# Shaping a minibinder for YabP

The target is YabP, a sporulation protein from Bacillota. Its binding site combines strands and an adjoining loop with a helical stretch rich in leucine and arginine.

Target sequence: MEDKDFDGAEGHVVTITNREQVSIGGVIHVDSFDDQEIIVDTDLGTLNLKGEDLHIKQLSLDEGYLEVEGVVNSVAYSIRPKGRGERAKSLLERILR

Starting minibinder, 82 residues: SGNPMAVPEVRRYIEKQAKVMAFYVQDGKTKDEAIDLIVETPLFQEIVAAAKEKGQSPDAFVEMMRGAFAAALEARLEELAQ

Backbone model:
Amino acid sequence: MEDKDFDGAEGHVVTITNREQVSIGGVIHVDSFDDQEIIVDTDLGTLNLKGEDLHIKQLSLDEGYLEVEGVVNSVAYSIRPKGRGERAKSLLERILR
Amino acid sequence: SGNPMAVPEVRRYIEKQAKVMAFYVQDGKTKDEAIDLIVETPLFQEIVAAAKEKGQSPDAFVEMMRGAFAAALEARLEELAQ
Repeated sequence: MEDKDFDGAEGHVVTITNREQVSIGGVIHVDSFDDQEIIVDTDLGTLNLKGEDLHIKQLSLDEGYLEVEGVVNSVAYSIRPKGRGERAKSLLERILR
Repeated sequence: SGNPMAVPEVRRYIEKQAKVMAFYVQDGKTKDEAIDLIVETPLFQEIVAAAKEKGQSPDAFVEMMRGAFAAALEARLEELAQ
């Protein structure tokens, strides 16, 4: 029975409702989060969700599920998100000062 | 310096990770497992790599940050219990 359900319904799915709610499946973990950007590792790549007033409504790694509310501006995938290394160095400089 | 929470940009980072960790705990992870998940993120691992480039011990740096994450997680969980 499960062999018949190998399509995208059990994999990574992104649903955007009214541009104000995003449901994401196939979530491995949340790399970073703030009110304008959430970076999420998924089964099919790193997903960058950009928006305004973003907050996590629900997160379950056991179910691989993330629900975000806020104004959605873009959803994009990347192999290596831009600016992560620069943010990391900036945070480190502040930690050591 | 010994207190990452004294720097506003660092404090904001740690507090946002605490919100994520609290969701992990509510989803059944232990506090240590939730902290492990934050430590394993690519962003944090790049912070550790930058610390190593600056001559810091990676293990000592991670231990300091785990302490900060743990304190922030406990504060967040107490806030949610009210």

All structures and binding outcomes here come from computer predictions rather than laboratory measurements. Each step changes the binder and is compared with the current lead, the best design so far.

## Step 1: F23H

Problem: Binder Phe23, in helix 1, rests against target Ile56, Lys57 and Leu59. What does histidine do here?

Solution: The variant scores level with the start and is set aside. His23 keeps the Ile56 and Leu59 contacts and hydrogen-bonds to the Ile56 backbone, perhaps offsetting lost packing on Lys57.

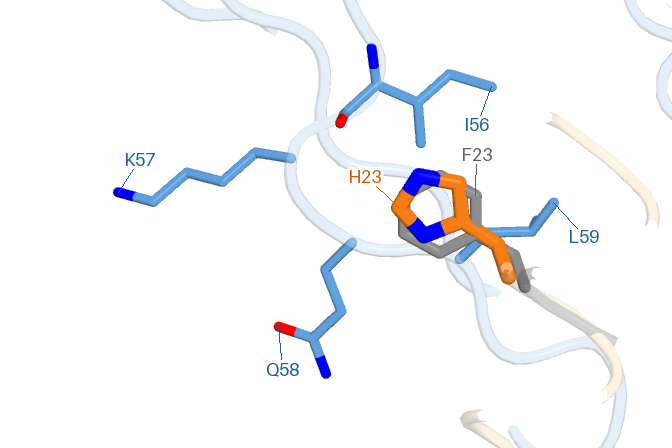
F23H, with the old side chain gray, the new one orange and target Ile56, Lys57 and Leu59 blue. Dashes in these pictures mark polar contacts in a single prediction; the discussion ignores those that don't recur across predictions.

## Step 2: D27Q/T41E/P42K

Problem: Binder Asp27 in helix 1 hydrogen-bonds to target Ser60 and the Leu61 backbone. Loop residue Thr41 touches target Asp31, while Pro42 in helix 3 meets target His29, Asp31 and Arg84. How does replacing all three fare?

Solution: Predicted binding is weaker, and the start stays. The variant cannot be placed reliably on the target, so contacts offer no explanation.

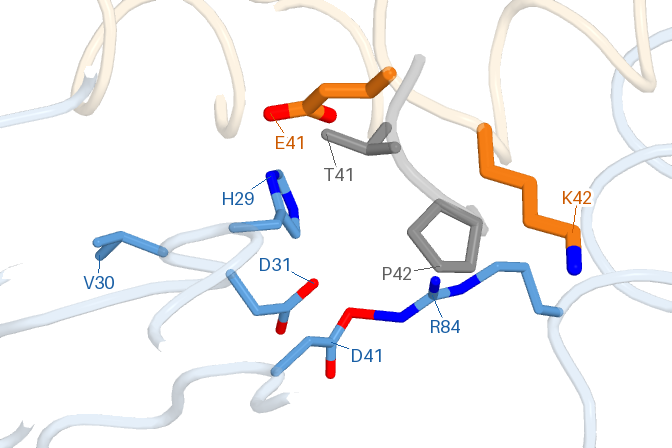
P42K and T41E beside target His29, Asp31 and Arg84.

## Step 3: Y24W

Problem: Binder Tyr24, in helix 1, hydrogen-bonds to the backbone of target Val30 and lies against Leu59 and Leu61. How does tryptophan compare?

Solution: It scores below the start and is dropped. Its binding position is uncertain, but a bulkier ring without the hydroxyl plausibly cannot preserve that bond.

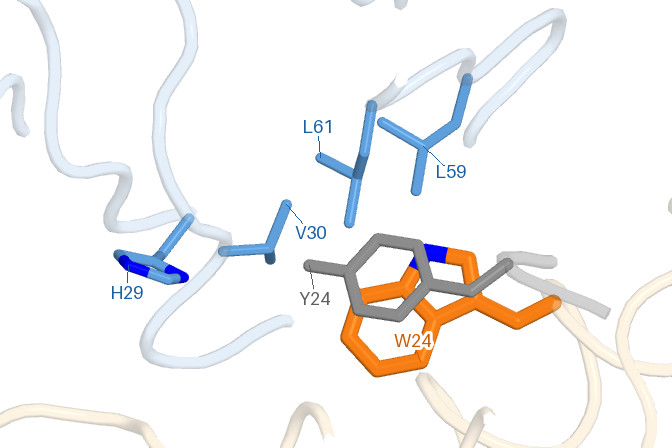
Y24W near target Val30, Leu59 and Leu61.

## Step 4: P42E/A51P/K54Q

Problem: In binder helix 3, Pro42 contacts target His29, Asp31 and Arg84, Ala51 meets target Leu92, and Lys54 grazes target Leu92, Glu93 and Leu96. What follows from these changes?

Solution: Predicted binding hardly moves, so the start remains the current lead. Glu42 makes a backbone hydrogen bond to target Asp31 but brings like charges together, effects that may cancel. Pro51 still meets Leu92, and Gln54 brushes Leu96.

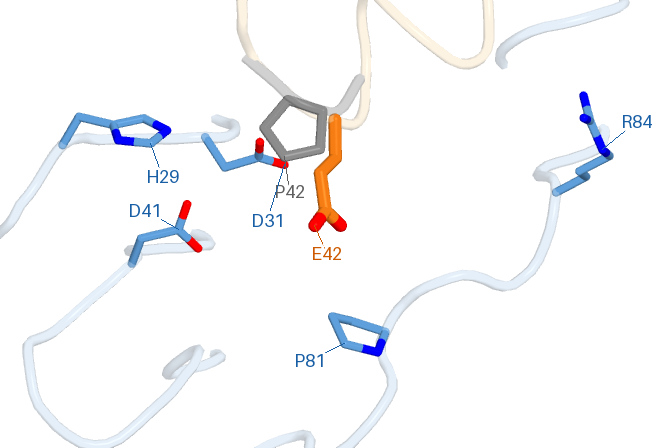
P42E beside target His29, Asp31 and Arg84.

## Step 5: V7D

Problem: Binder Val7, in the loop before helix 1, leans on target Arg94. What happens with aspartate?

Solution: The variant is predicted to bind more tightly and becomes the current lead. Asp7 keeps the contact and forms salt bridges with target Arg94 and Arg97, although binder Glu9 loses its own bridge to Arg94. A negative charge probably suits this basic patch better than valine does.

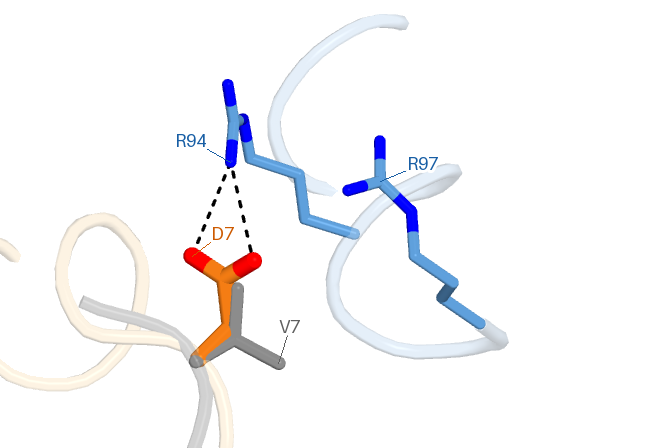
V7D with target Arg94 and Arg97.

## Step 6: K54R/Q56N/F61I

Problem: Binder Lys54 skims the target helix, loop residue Gln56 touches target Leu96, and Phe61 in helix 4 presses on target Leu92 and Ile95. Where does this combination rank?

Solution: It roughly ties with the current lead and is not kept. Arg54 and Asn56 behave like their predecessors, Ile61 makes only glancing contact, and binder Ala50 leaves Leu92. This patch seems to tolerate somewhat looser packing.

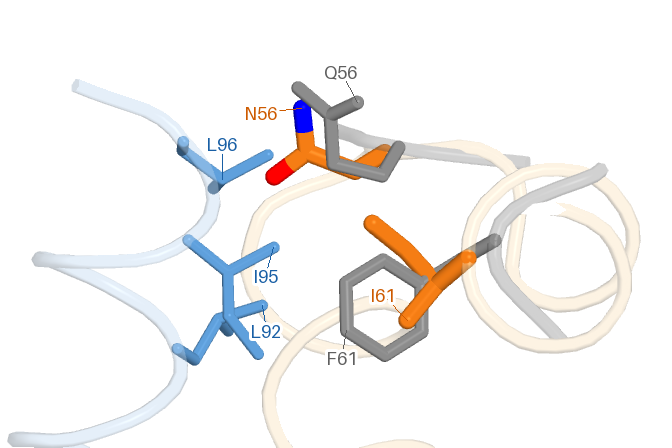
F61I and Q56N near target Leu92, Ile95 and Leu96.

## Step 7: V20L/D27Q/T41E

Problem: Binder Val20, in helix 1, sits against target Val30 and Phe33. Asp27 hydrogen-bonds to target Ser60 and the backbone of Leu61 and Asp62, and Thr41 touches target Asp31. What do three longer side chains do?

Solution: The variant scores far below the current lead and is dropped. Leu20 hardly reaches its neighbours, Gln27 has no stable contact, and Glu41 shifts to target His29. Lost packing and hydrogen bonds may both contribute, but no change is isolated.

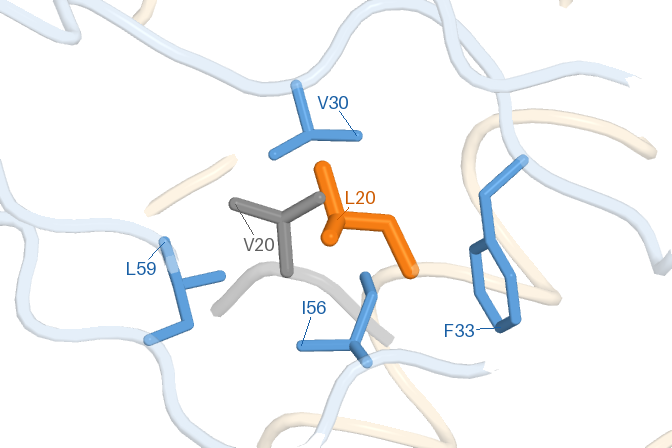
V20L among target Val30, Phe33, Ile56 and Leu59.

## Step 8: D27Y

Problem: Binder Asp27 hydrogen-bonds along target Ser60 to Asp62, while sitting near the negative charge of Asp62. How does uncharged tyrosine fare?

Solution: It is predicted to bind more weakly, so Asp27 stays. Tyr27 bonds to the backbone of target Lys57 instead. The aspartate's hydrogen bonds apparently outweigh any repulsion.

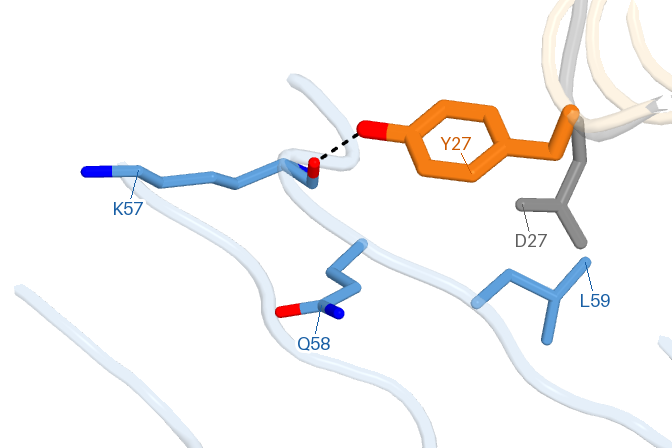
D27Y near target Lys57, Gln58 and Leu59, with the old binder overlaid on the new pose.

## Step 9: V10A/F23D/Q56Y

Problem: Binder Val10, in helix 1, contacts target Arg94 and Ile95. Phe23 covers target Ile56, Lys57 and Leu59, and Gln56 meets target Leu96. What is the combined effect?

Solution: Predicted binding is much weaker, and the changes are discarded. No reliable arrangement emerges, though placing the charge of Asp23 against hydrophobic residues is one plausible cost.

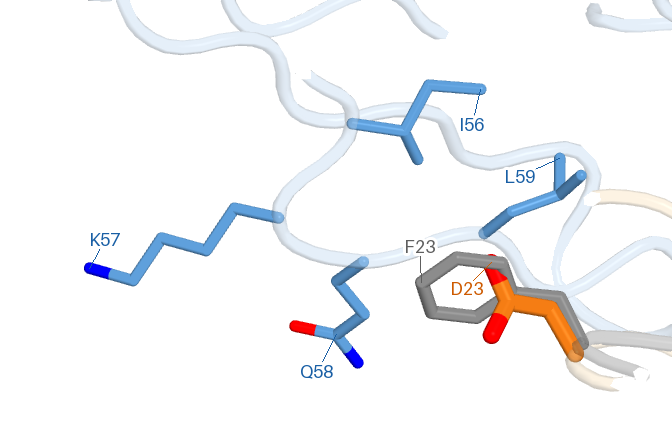
F23D near target Ile56, Lys57 and Leu59, with the variant overlaid on the earlier pose.

## Step 10: F61Y

Problem: Binder Phe61 lies against target Leu92 and Ile95. What does adding a hydroxyl do?

Solution: The variant scores below the current lead, so Phe61 stays. Tyr61 keeps both contacts, but binder Val20 loses target Phe33 and binder Ala50 loses target Leu92. The polar hydroxyl may sit poorly here and nudge the wider interface.

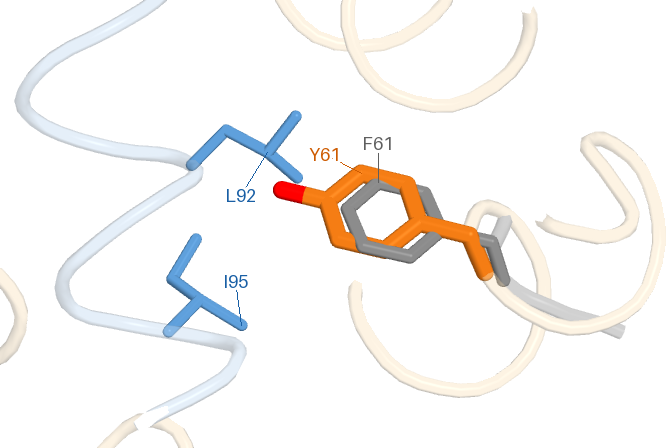
F61Y against target Leu92 and Ile95.

## Step 11: Q17R/F23R/K29S

Problem: Binder Gln17 in helix 1 brushes target Asp31, Phe23 covers the patch around target Ile56 and Leu59, and loop residue Lys29 grazes target Asp62. How do two arginines and a serine compare?

Solution: This variant is predicted to bind far more weakly and is dropped. Its placement is too uncertain to read contacts from, but charge at position 23 is again a suspect.

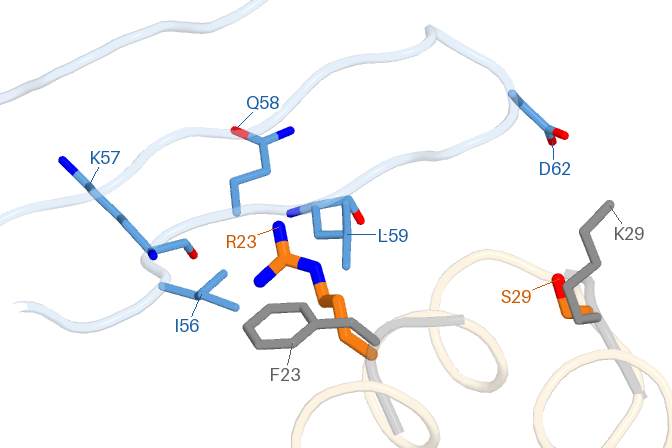
F23R and K29S near target Ile56, Leu59 and Asp62, with the variant overlaid on the earlier pose.

## Step 12: K16N

Problem: Binder Lys16, in helix 1, rests on target Phe33 and Asp34. What does asparagine do in its place?

Solution: It scores above the current lead, and K16N is carried forward with V7D. Asn16 retains both contacts and adds a hydrogen bond to the Phe33 backbone. A short amide probably matches the strand's exposed backbone better than a long, flexible lysine.

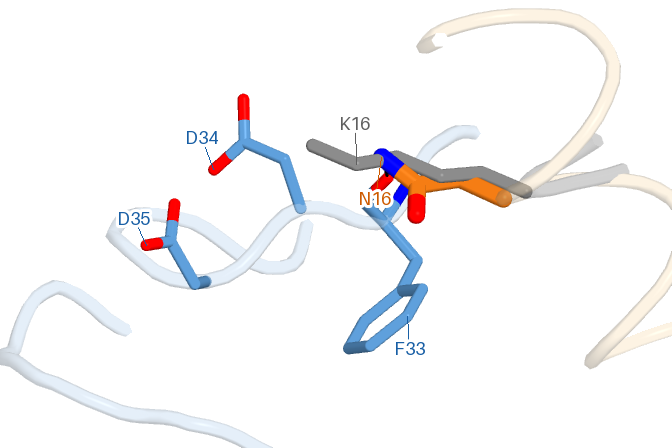
K16N beside target Phe33, Asp34 and Asp35.

## Step 13: F23Y

Problem: Binder Phe23 now touches target Ile56, Lys57, Gln58 and Leu59. How does tyrosine fare?

Solution: Predicted binding weakens, and the change is not kept. Tyr23 hydrogen-bonds to the Ile56 backbone but loses Gln58. Histidine makes that bond without penalty in step 1, so tyrosine's greater length may be the difficulty.

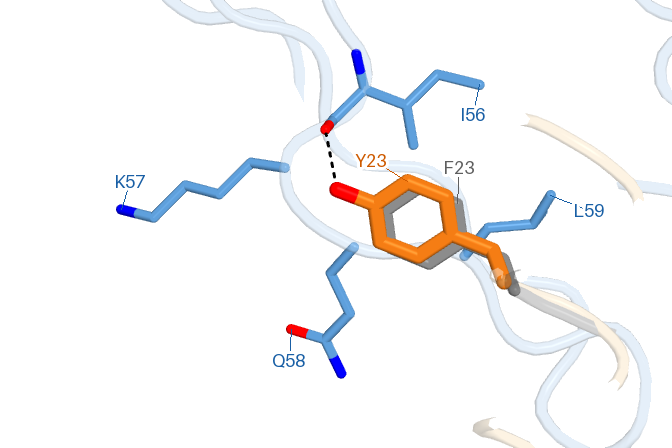
F23Y with target Ile56, Lys57, Gln58 and Leu59.

## Step 14: V10E/F23Y/D27L

Problem: Binder Val10 meets target Arg94 and Ile95, Phe23 spans target Ile56 to Leu59, and Asp27 bonds to target Ser60 and Leu61. What happens when all three change?

Solution: The variant scores far below the current lead and is discarded. Glu10 loses Ile95, Tyr23 touches only Ile56 and Leu59, and Leu27 trades hydrogen bonds for packing. Since F23Y alone costs less, one or both of the other changes probably add to the loss.

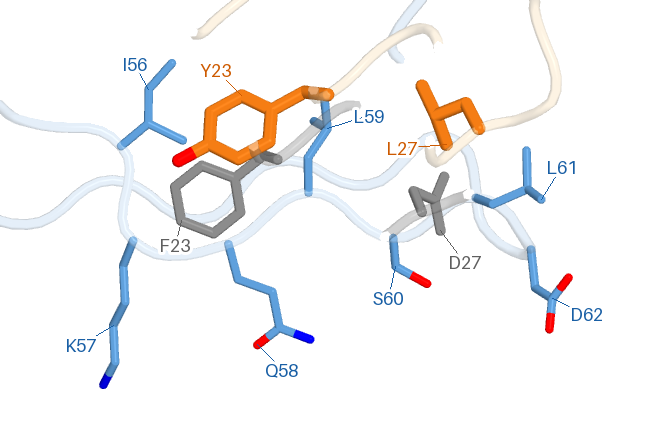
F23Y and D27L along target Ile56 to Asp62.

## Step 15: K54A

Problem: Binder Lys54 lightly touches target Leu92 and Glu93. What does trimming it to alanine do?

Solution: Predicted binding is essentially unchanged, and Lys54 stays. Ala54 just brushes target Leu92 and Leu96, suggesting that this position contributes little.

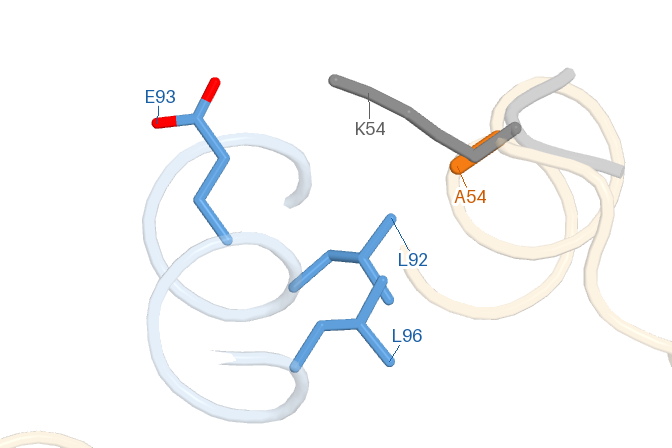
K54A near target Leu92, Glu93 and Leu96.

## Step 16: F23H/A50G/A71E

Problem: Binder Phe23 lies along target Ile56 to Leu59, Ala50 in helix 3 touches target Leu92, and Ala71 in helix 4 has no lasting target contact. Where does this set rank?

Solution: It is predicted to bind more tightly, and all three changes join the current lead. His23 bonds to the Ile56 backbone, Gly50 only grazes Leu92, and Glu71 gains no stable contact. Binder Lys19 and Lys54 now meet target Phe33 and Leu92 respectively, while binder Asn16 loses its hydrogen bond. F23H alone is neutral in the starting design, and these contacts do not clearly explain the gain.

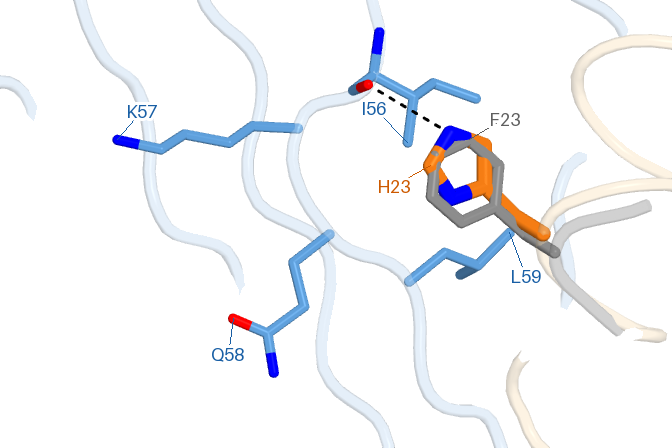
F23H beside target Ile56, Lys57, Gln58 and Leu59.

## Step 17: R12N/V20A/Y24K

Problem: In binder helix 1, Arg12 skims target Asp34, Val20 contacts target Val30 and Phe33, and Tyr24 bonds to the Val30 backbone while touching target Leu59 and Leu61. What follows from replacing them?

Solution: Predicted binding falls steeply, so the current lead stands. Asn12 and Lys24 have no stable target contacts, Ala20 loses Phe33, and binder Gln17 and His23 lose their bonds to the target backbone. The changes at 20 and 24 likely loosen the hold on the strands, though their effects cannot be separated.

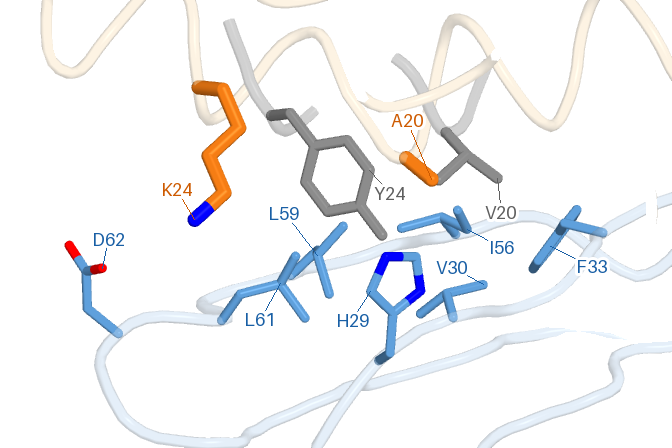
Y24K and V20A near target Val30, Phe33, Leu59 and Leu61.

## What YabP wants from a binder

The best design overall comes from step 16. It carries V7D/K16N/F23H/A50G/A71E and is predicted to bind far more tightly than the start.

Final sequence: SGNPMADPEVRRYIENQAKVMAHYVQDGKTKDEAIDLIVETPLFQEIVAGAKEKGQSPDAFVEMMRGAFAEALEARLEELAQ

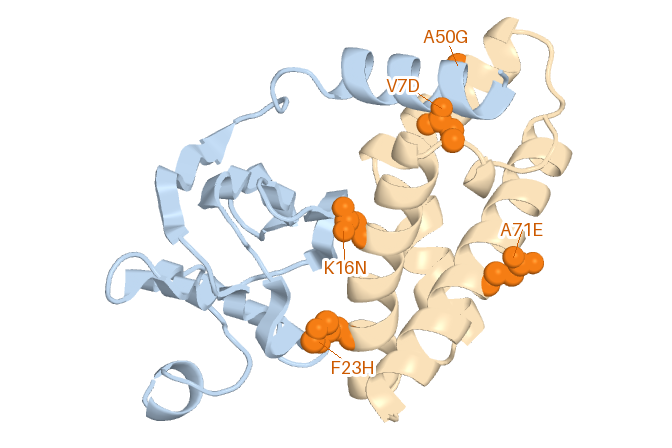
The final complex, with the target pale blue, the binder pale orange and side chains that differ from the start as orange spheres.

Along the target's strands, the predictions favor hydrophobic packing combined with hydrogen bonds to the backbone. Binder helix 1 supplies both, with a short amide at 16, a compact valine at 20, histidine or phenylalanine at 23, tyrosine at 24 and aspartate at 27.

Along the target's helical stretch, they favor an acidic residue at binder position 7, facing target Arg94. Binder Val10, Tyr13, Leu43, Ile47, Phe61 and Met65 provide hydrophobic cover for target Ala88, Leu91, Leu92, Ile95 and Leu96, while binder position 54 appears tolerant.

The predictions argue against tryptophan at binder position 24 and tyrosine at 23, 27 or 61. They also disfavor charge at 23 and replacing Val10 or Val20, though that evidence comes only from combined changes.